# Reshaping a minibinder for Nocardia YbaB

The target is the DNA-binding protein YbaB from Nocardia.

Target sequence: MSNEHAKRELAELLTAFDDQVKTIADIHQRRAQLTATGTACRKRVMVTVNADGTVIETRFNSDISDLDYPEIARGITEAAQKAAAEMTRKTSELMQPLQAQRARLPKLSDLIEGLPDLTERVPVAPPVSTAPPDSPERHSGTADSEMQFVDVDEIDFDGGKKGITDSGW

Its site is largely helical and hydrophobic, with charged residues interspersed and a leucine-rich loop alongside. The binder is a 68-residue minibinder with two helices.

Starting design: SPEEEEFEEQLEEQEELLEAARELLKEAEESPDGGDEEVEEIIEAMSSLIASFLANVDQIFRYLFGSN

Co-folded model of the target and the binder:
């Protein structure tokens, strides 16, 4: 490998790293201002969260006197879960420029031995359950079979990959 | 918040590592005879700094995404 070739590759890499630092700073600043809102009970119950998932507002947009207390409680839980899902979507969109910049890092690991390959997908943690605390799903006798099975959680195993993952990981 | 202060400190460290690596590259570029051993030592030092940079970037990424 010529030293001139190595110098040019390193210079390009440093430029890419500088751009990445600026992108991280921008994403951090914009993330601090993100909110997401979910609704339930025909949009009469609204919950708003921030980027950390903290509920920052709960509102009733119209008369809810026809709802009993359990319906209101379930409505707030549903609205909060929808708000969390919307925040996940917004955060994912906010992170896209950083993801694109990281795609260049595999070339770095080829150039400099011993560097971690940051373009490898971080191992995906199992989905965190949204089932109620007393739900049978949390007491599965198959133990940690984590549920390559049922419905909401398992769509990612079977169906959820067909759309977005068609382009790869 | 304490998490925001730690993030800003790590970002500052990243900028310092970048500046150190740029200075090393500039020194390598200004070595006109380019004795292979001198240039190789500079490139090795830069490789060490870049490895530190990447390790810290991984920590920052985990902060921004939380635990994956």
């Amino acid at each position: 490998m010529s030293n001139e070739h190595a110098k040019r590759e390193l210079a390009e890499l440093l430029t890419a790293f500088d751009d990445q630092v600026k992108t991280i700073a921008d994403i951090h600043q914009r993330r601090a201002q993100l909110t997401a809102t979910g609704t339930a009970c025909r949009k009469r119950v609204m919950v708003t969260v921030n980027a950390d998932g903290t509920v920052i507002e709960t509102r009733f947009n119209s008369d809810i006197s026809d709802l009993d207390y359990p319906e209101i409680a379930r409505g707030i839980t549903e609205a909060a879960q929808k708000a969390a899902a919307e925040m996940t979507r917004k955060t994912s969109e906010l992170m896209q420029p950083l993801q694109a910049q990281r795609a260049r890092l595999p070339k770095l690991s080829d150039l400099i031995e011993g560097l971690p390959d940051l373009t490898e997908r971080v191992p995906v943690a199992p989905p965190v359950s949204t089932a109620p605390p007393d739900s049978p799903e949390r007491h599965s006798g198959t133990a940690d079979s984590e549920m390559q099975f049922v419905d909401v959680d398992e769509i990612d195993f079977d169906g959820g990959k067909k759309g977005i993952t068609d382009s790869g990981w | 918040s304490p998490e925001e202060e730690e993030f800003e400190e790590q970002l500052e460290e990243q900028e310092e590592l970048l500046e150190a690596a740029r200075e090393l590259l500039k020194e390598a570029e200004e070595s006109p005879d380019g004795g292979d051993e001198e240039v190789e030592e500079i490139i090795e030092a830069m490789s060490s700094l870049i490895a530190s940079f990447l390790a810290n970037v991984d920590q920052i990424f985990r902060y921004l995404f939380g635990s994956n």

All structures and binding effects here are computed, and none has been tested experimentally. Each variant is built on and compared with the template, the best design so far. Every swap is in the binder.

## Leu18 to Val, Leu54 to Met, Arg62 to Met

Quick check on these swaps: is the predicted result a gain, a loss or a wash?

Prediction: A wash. On helix 1, the shorter Val18 keeps the target's Asp18 but loses its Phe17 and Val21. On helix 2, Met54 trades the target's Leu108 for Leu105, remaining hydrophobic among hydrophobic neighbors. Position 62 has no lasting contact either way. The starting design remains the template.

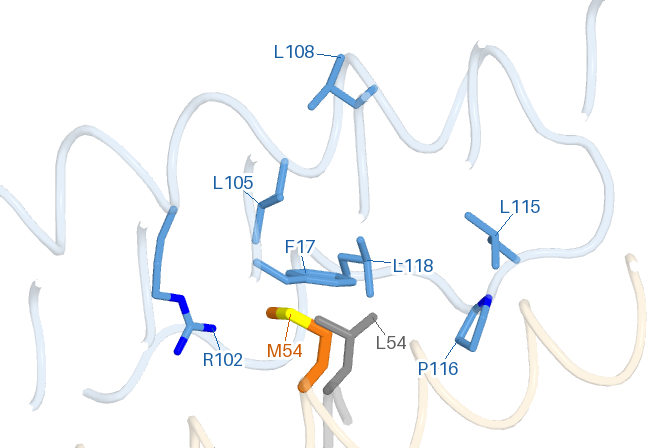
Leu54 to Met near the target's Phe17, Leu105, Leu108 and Leu118, with the old side chain gray, the new one orange and target residues blue. The close-ups each come from a single predicted structure, whose polar contacts are dashed; the text goes by what most predictions agree on, which may be fewer bonds.

## Leu11 to Phe

Is the Leu11 to Phe variant predicted to bind more strongly than the template?

Prediction: No, equivalently. On helix 1, both side chains rest against the target's Val21, Ile24 and Ala25. This nonpolar patch apparently accepts a ring without rewarding it, and the swap is set aside.

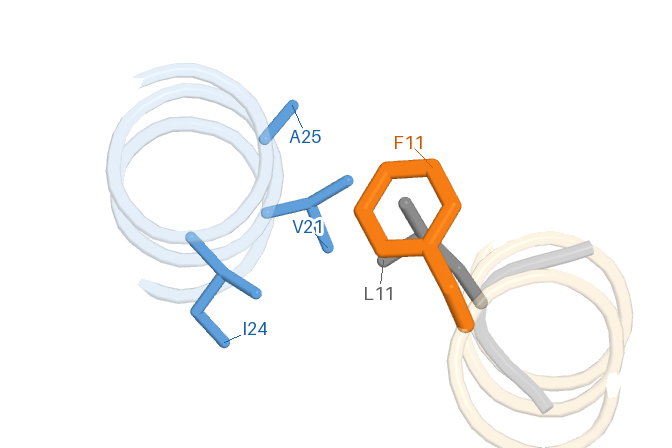
Leu11 to Phe beside the target's Val21, Ile24 and Ala25.

## Arg22 to Gln, Leu54 to Phe, Asp58 to Tyr

Are these swaps likely to reinforce the interaction with the target?

Prediction: No, they likely undermine it severely. In the template, Arg22 on helix 1 forms a salt bridge with the target's Asp18. On helix 2, Leu54 touches the target's Phe17, Leu108 and Leu118, while Asp58 has no steady partner. The variant has no reliable placement. Lost charge or added bulk could be responsible, and all three swaps are dropped.

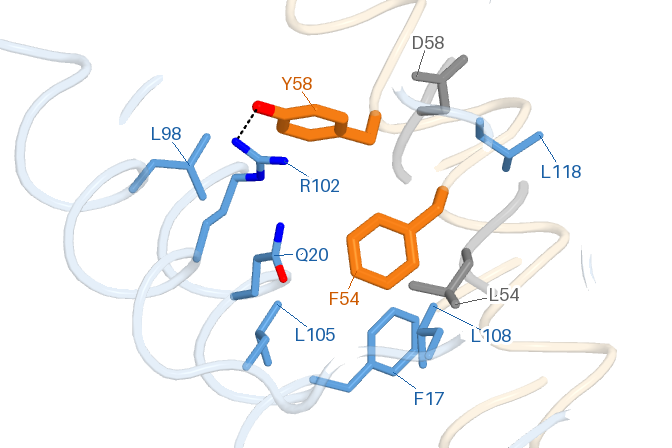
Leu54 to Phe and Asp58 to Tyr near the target's Phe17, Arg102, Leu108 and Leu118.

## Leu64 to Asp

Is the Leu64 to Asp variant predicted to be better, worse or the same at binding?

Prediction: The same. Near the end of helix 2, packing against the target's Met95 gives way to a backbone hydrogen bond with its Arg31. Elsewhere, binder Asp58 gains a salt bridge to target Arg102, while binder Arg22 loses its own. These changes may cancel, and the template stands.

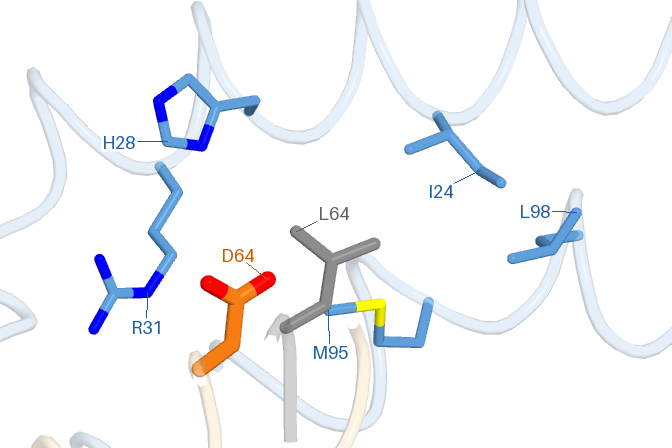
Leu64 to Asp near the target's His28, Arg31 and Met95.

## Leu18 to Ala, Ile43 to Met, Phe61 to Leu

Is any binding penalty expected from these swaps?

Prediction: None, and no bonus either. Ala18 only grazes the target's Val21, giving up leucine's broader packing. On helix 2, Met43 retains the target's Leu10, and Leu61 exchanges the target's Arg102 for Met95 while keeping Leu98. Individual effects could be masking one another, and none of the swaps is kept.

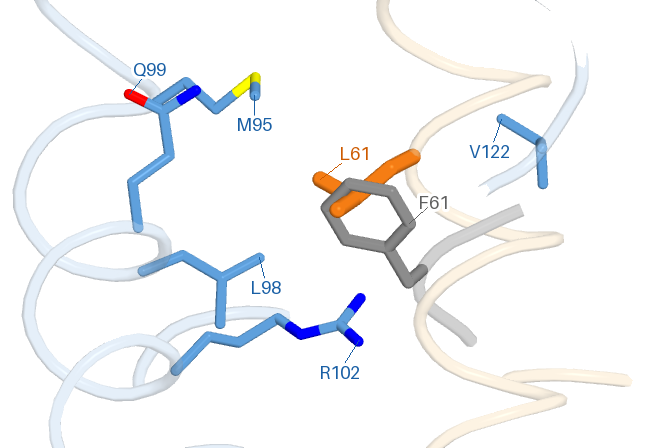
Phe61 to Leu near the target's Met95, Leu98 and Arg102.

## Phe53 to Tyr

If Phe53 became Tyr, would predicted binding suffer?

Prediction: No, it would hold steady. This helix 2 ring keeps the target's Phe17 but leaves Val21 for Gln20, where it packs and forms a hydrogen bond. A new polar bond must repay the cost of shedding water, which may explain the even trade. Phe53 stays.

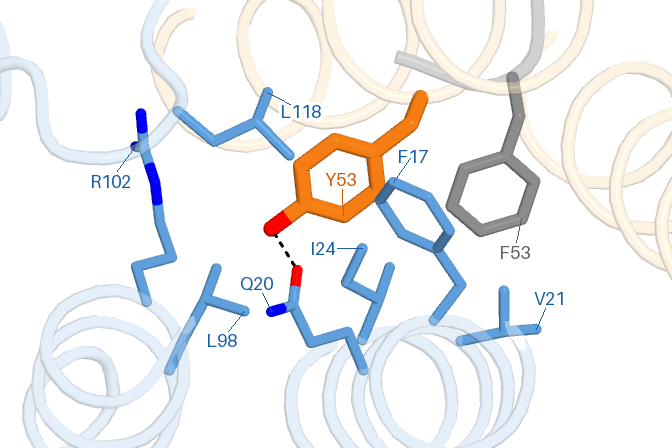
Phe53 to Tyr beside the target's Phe17, Gln20 and Val21.

## Asp58 to Thr, Phe65 to Ile, Asn68 to Leu

Do these swaps add up to a predicted gain, a loss or a wash?

Prediction: A wash. Thr58 just brushes the target's Leu118, and Ile65, at the end of helix 2, keeps little of phenylalanine's contact with the target's Met95. The binder's tail, previously unengaged, now rests Leu68 against the target's Ala51, Met87 and Thr91. New hydrophobic packing may replace what is lost, and the template is unchanged.

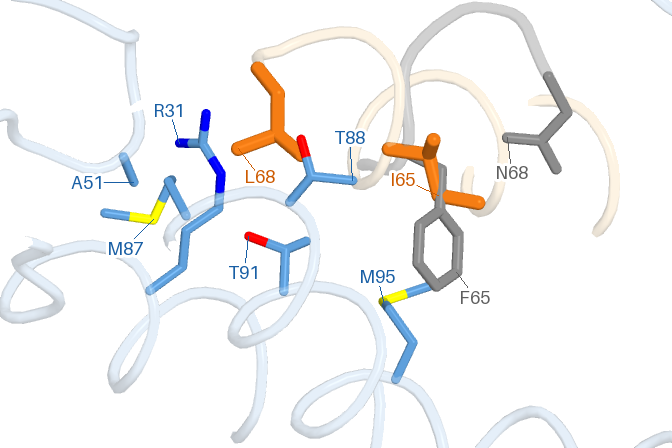
Asn68 to Leu and Phe65 to Ile near the target's Ala51, Met87, Thr91 and Met95, with the old binder laid onto the new pose.

## Phe61 to Pro

Is the Phe61 to Pro variant expected to be a stronger binder than the template?

Prediction: No, weaker. Phe61 lies against the target's Leu98 and Arg102, whereas the variant cannot be placed with confidence. Proline removes the aromatic surface and cannot donate a backbone hydrogen bond, so it probably disturbs helix 2 as well. The swap is discarded.

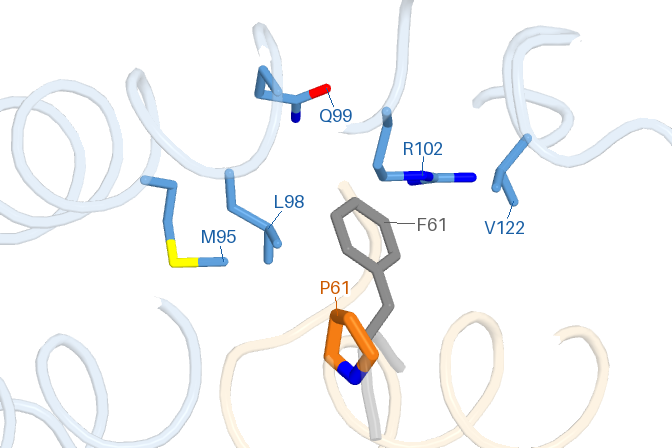
Phe61 to Pro near the target's Leu98 and Arg102, with the variant laid onto the earlier design's pose.

## Leu54 to Ile

Is Leu54 to Ile likely to strengthen the interaction?

Prediction: No, it likely leaves it as is. Ile54 keeps the target's Leu118 and picks up Pro116, but loses Phe17 and Leu108. As with methionine, the partners change without a net benefit, suggesting that leucine's exact shape is dispensable. The template stands.

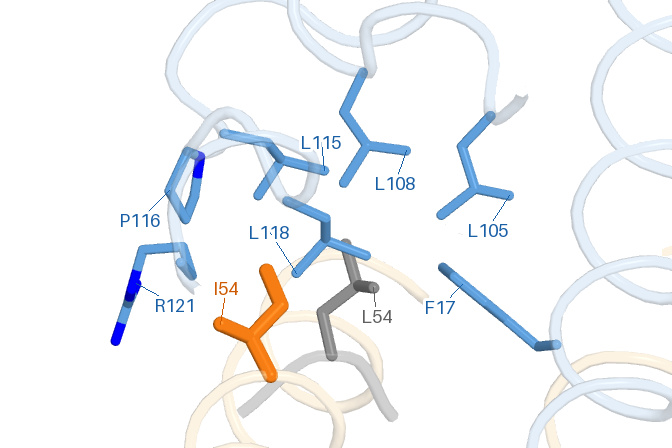
Leu54 to Ile among the target's Phe17, Leu108, Pro116 and Leu118.

## Asp58 to Trp

Does Asp58 to Trp make modeled binding better, worse or the same?

Prediction: Worse. Asp58 has no steady contact in the template, yet tryptophan leaves the pose uncertain, so lost contacts offer no explanation. The variant with Thr58 held level and the one with Tyr58 did not, which hints that large rings fit poorly here. Asp58 stays.

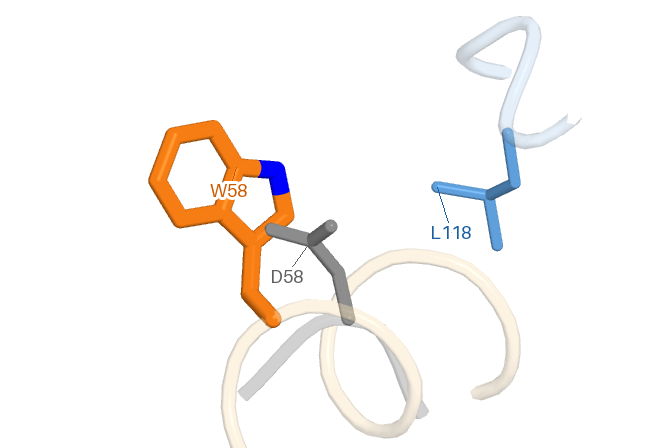
Asp58 to Trp near the target's Leu118, with the variant laid onto the earlier design's pose.

## Arg22 to Gln

Does Arg22 to Gln alone carry a predicted binding penalty?

Prediction: Yes, a penalty. Neutral glutamine cannot form the salt bridge with the target's Asp18, and no dependable pose emerges. The swap therefore plausibly contributed to the earlier triple variant's decline. However, the Asp64 variant lost this bridge at no net cost, so arginine's length may matter alongside its charge. Arg22 stays.

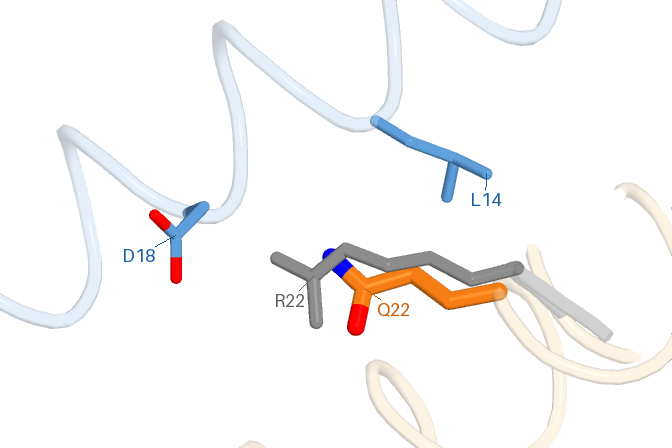
Arg22 to Gln beside the target's Leu14 and Asp18.

## Phe65 to Pro

Would binding be expected to suffer from Phe65 to Pro?

Prediction: Yes, it would suffer. Phe65 packs against the target's Met95, and with proline the binder's position becomes doubtful. The Ile65 variant held level with little of that contact, though with other swaps present, so distortion of the helix end is a plausible cause. Phe65 stays.

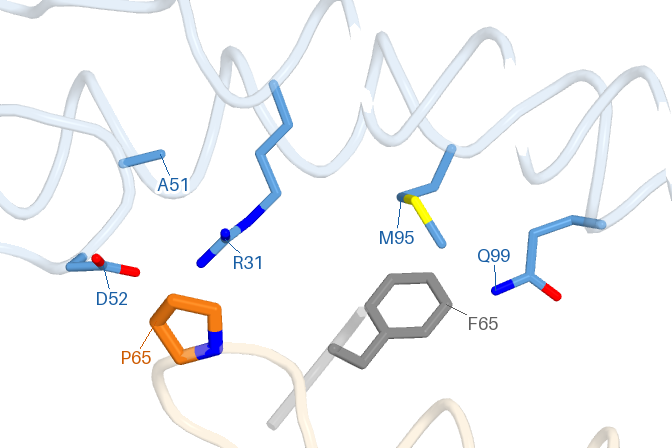
Phe65 to Pro near the target's Arg31, Met95 and Gln99, with the variant laid onto the earlier design's pose.

## Glu15 to Met

Quick check on Glu15 to Met: a predicted gain, loss or wash?

Prediction: A wash. Both side chains touch the target's Val21 from helix 1. Glutamate's carbon stem may already supply the nonpolar contact available here, leaving methionine little to add. The template is unchanged.

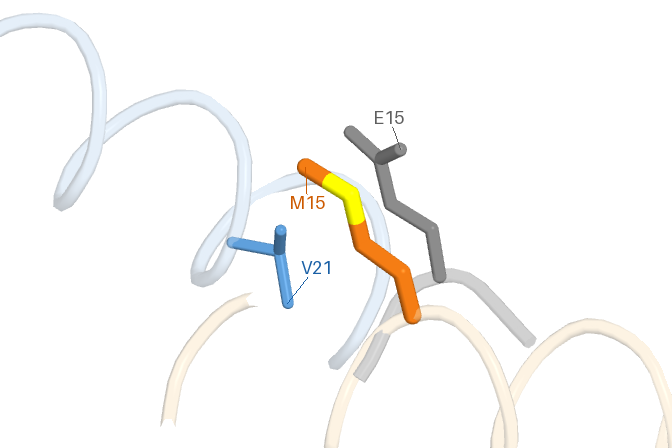
Glu15 to Met beside the target's Val21.

## Leu64 to Lys

Is the Leu64 to Lys variant modeled as a stronger binder than the template?

Prediction: No, an equivalent one. Like aspartate, lysine gives up the target's Met95 and shows a backbone hydrogen bond with its Arg31. Opposite charges fare alike, suggesting that charge matters little here. The swap is not kept.

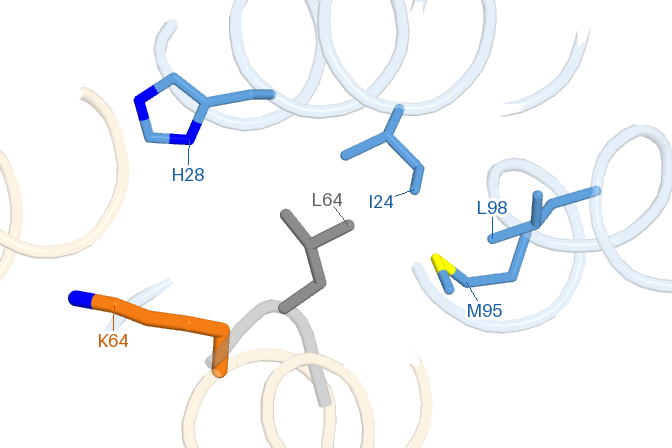
Leu64 to Lys near the target's Ile24, His28 and Met95.

## Phe61 to Met

Is the interaction likely to be reinforced by Phe61 to Met?

Prediction: Yes, likely reinforced. Met61 keeps the target's Leu98 and Arg102 and adds Met95. Phenylalanine missed Met95 and leucine missed Arg102, so a long, flexible chain seems better able to span this surface. Nearby, binder Val57 takes over the target's Ile24 from binder Ile60, and binder Leu64 leaves target Met95. This variant becomes the template.

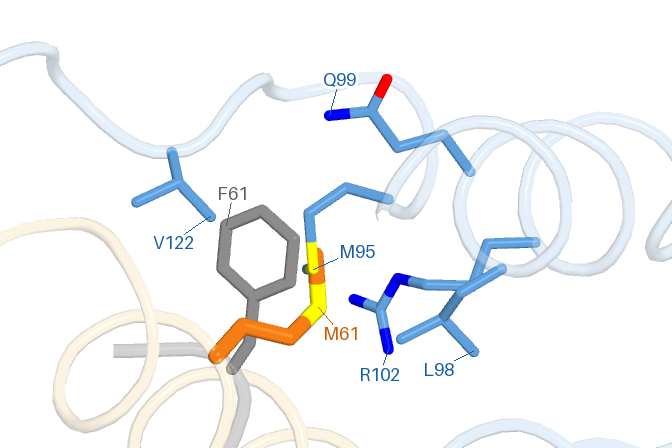
Phe61 to Met beside the target's Met95, Leu98 and Arg102.

## Leu64 to Phe

Is the Leu64 to Phe variant predicted to bind better than, worse than or the same as the template?

Prediction: Better. With Met61 present, both leucine and phenylalanine show a backbone hydrogen bond to the target's Arg31, so that contact does not explain the gain. The neighboring binder Phe65 moves from the target's Thr91 to its Ile24 and His28, suggesting that the ring resettles the helix end. The template now carries Met61 and Phe64.

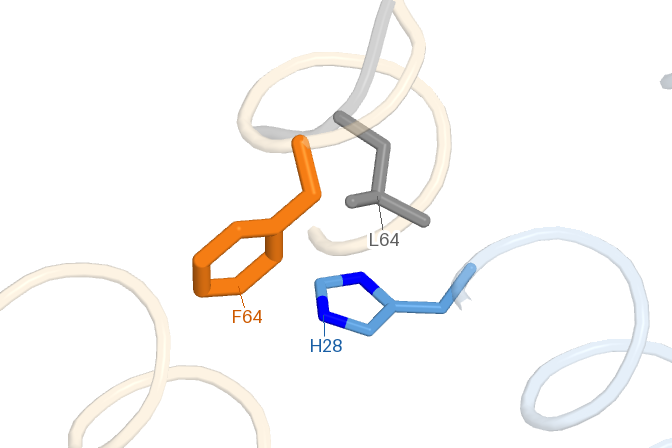
Leu64 to Phe near the target's His28.

## Ala28 to Leu, Ile50 to Ala, Leu54 to Asn

Do these swaps bring any predicted binding penalty?

Prediction: None; they bring a bonus. On helix 1, Leu28 replaces a backbone hydrogen bond to the target's Lys7 with packing on its Ala6 and Lys7. On helix 2, Ala50 keeps the target's Phe17 and trades Leu108 for Leu118. Asn54 gives up packing on the target's Phe17 and Leu118, instead forming a backbone hydrogen bond with Arg102 and a hydrogen bond to the backbone of Leu118.

Binder Glu40 and Ile43 also reach the target's Ile112, while binder Leu11 and Glu15 leave its Val21. Smaller residues may let helix 2 settle against the target loop, but no swap can be credited alone. All three enter the template.

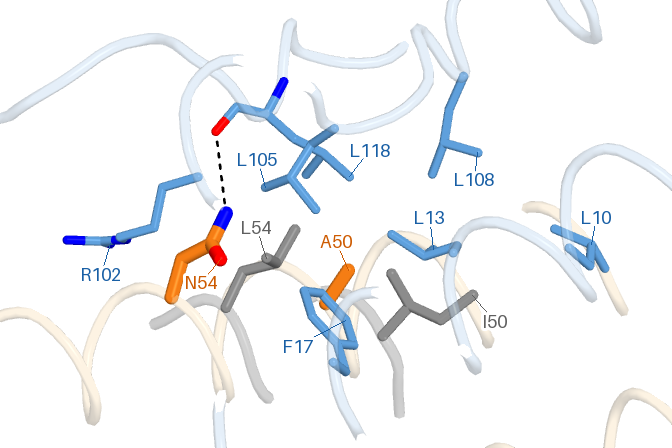
Leu54 to Asn and Ile50 to Ala near the target's Phe17, Arg102, Leu108 and Leu118.

## Phe7 to Gln, Leu18 to Tyr, Leu28 to Ser

If these helix 1 swaps were made, would predicted binding suffer?

Prediction: Yes, it would. Gln7 loses phenylalanine's packing on the target's Ile24 and His28. Tyr18 keeps the target's Phe17 but trades Asp18 for Leu14, and Ser28 retains the target's Lys7, adding a backbone hydrogen bond, but loses Ala6. The binder shifts, and its Arg22 salt bridge breaks. Reduced nonpolar surface at both ends of the helix may contribute, though the effects cannot be separated. The template stands.

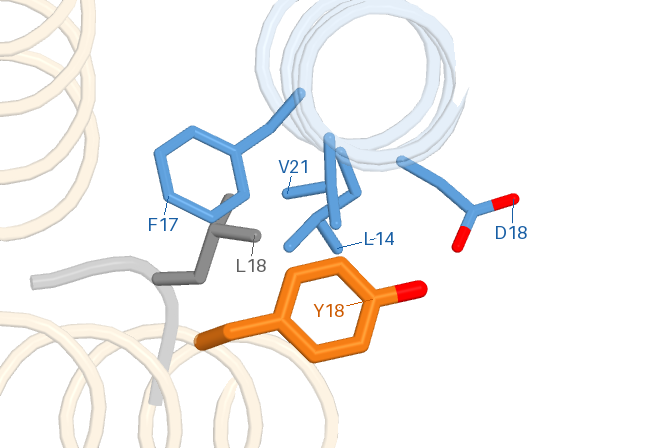
Leu18 to Tyr beside the target's Leu14, Phe17, Asp18 and Val21.

## The final design

The best design carries Ala28 to Leu, Ile50 to Ala, Leu54 to Asn, Phe61 to Met and Leu64 to Phe. It is predicted to bind far better than the start, with a confidently modeled interface.

Final sequence: SPEEEEFEEQLEEQEELLEAARELLKELEESPDGGDEEVEEIIEAMSSLAASFNANVDQIMRYFFGSN

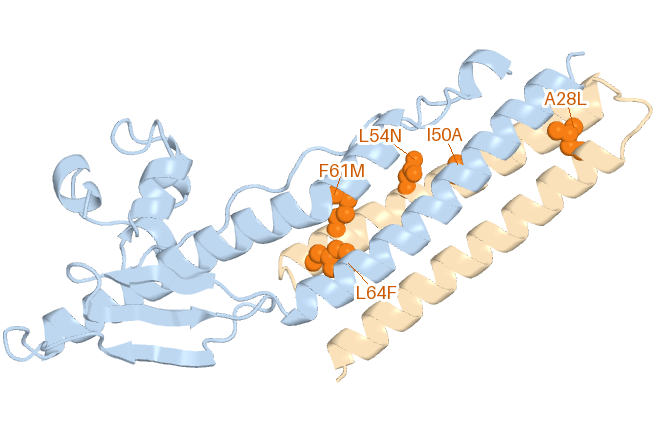
The final complex, with the target pale blue, the binder pale orange and side chains that differ from the start as orange spheres.

## What this target wants

The predictions favor a mostly hydrophobic face with a few polar links. The clearest gains come late in binder helix 2: flexible Met61 spans the target's Met95, Leu98, Gln99 and Arg102, while aromatic Phe64 ultimately packs on its Ile27, His28, Arg31 and Met95. Binder Leu28, small Ala50 and polar Asn54 are favored as a set.

The modeled interface also rests on binder Phe7 against target Ile24 and His28, and binder Leu18 and Phe53 around target Phe17. Binder Arg22 pairs with target Asp18, and binder Asp58 with target Arg102.

The predictions argue against proline at binder positions 61 and 65, large rings at 58, glutamine at 22, and the combination of Gln7, Tyr18 and Ser28.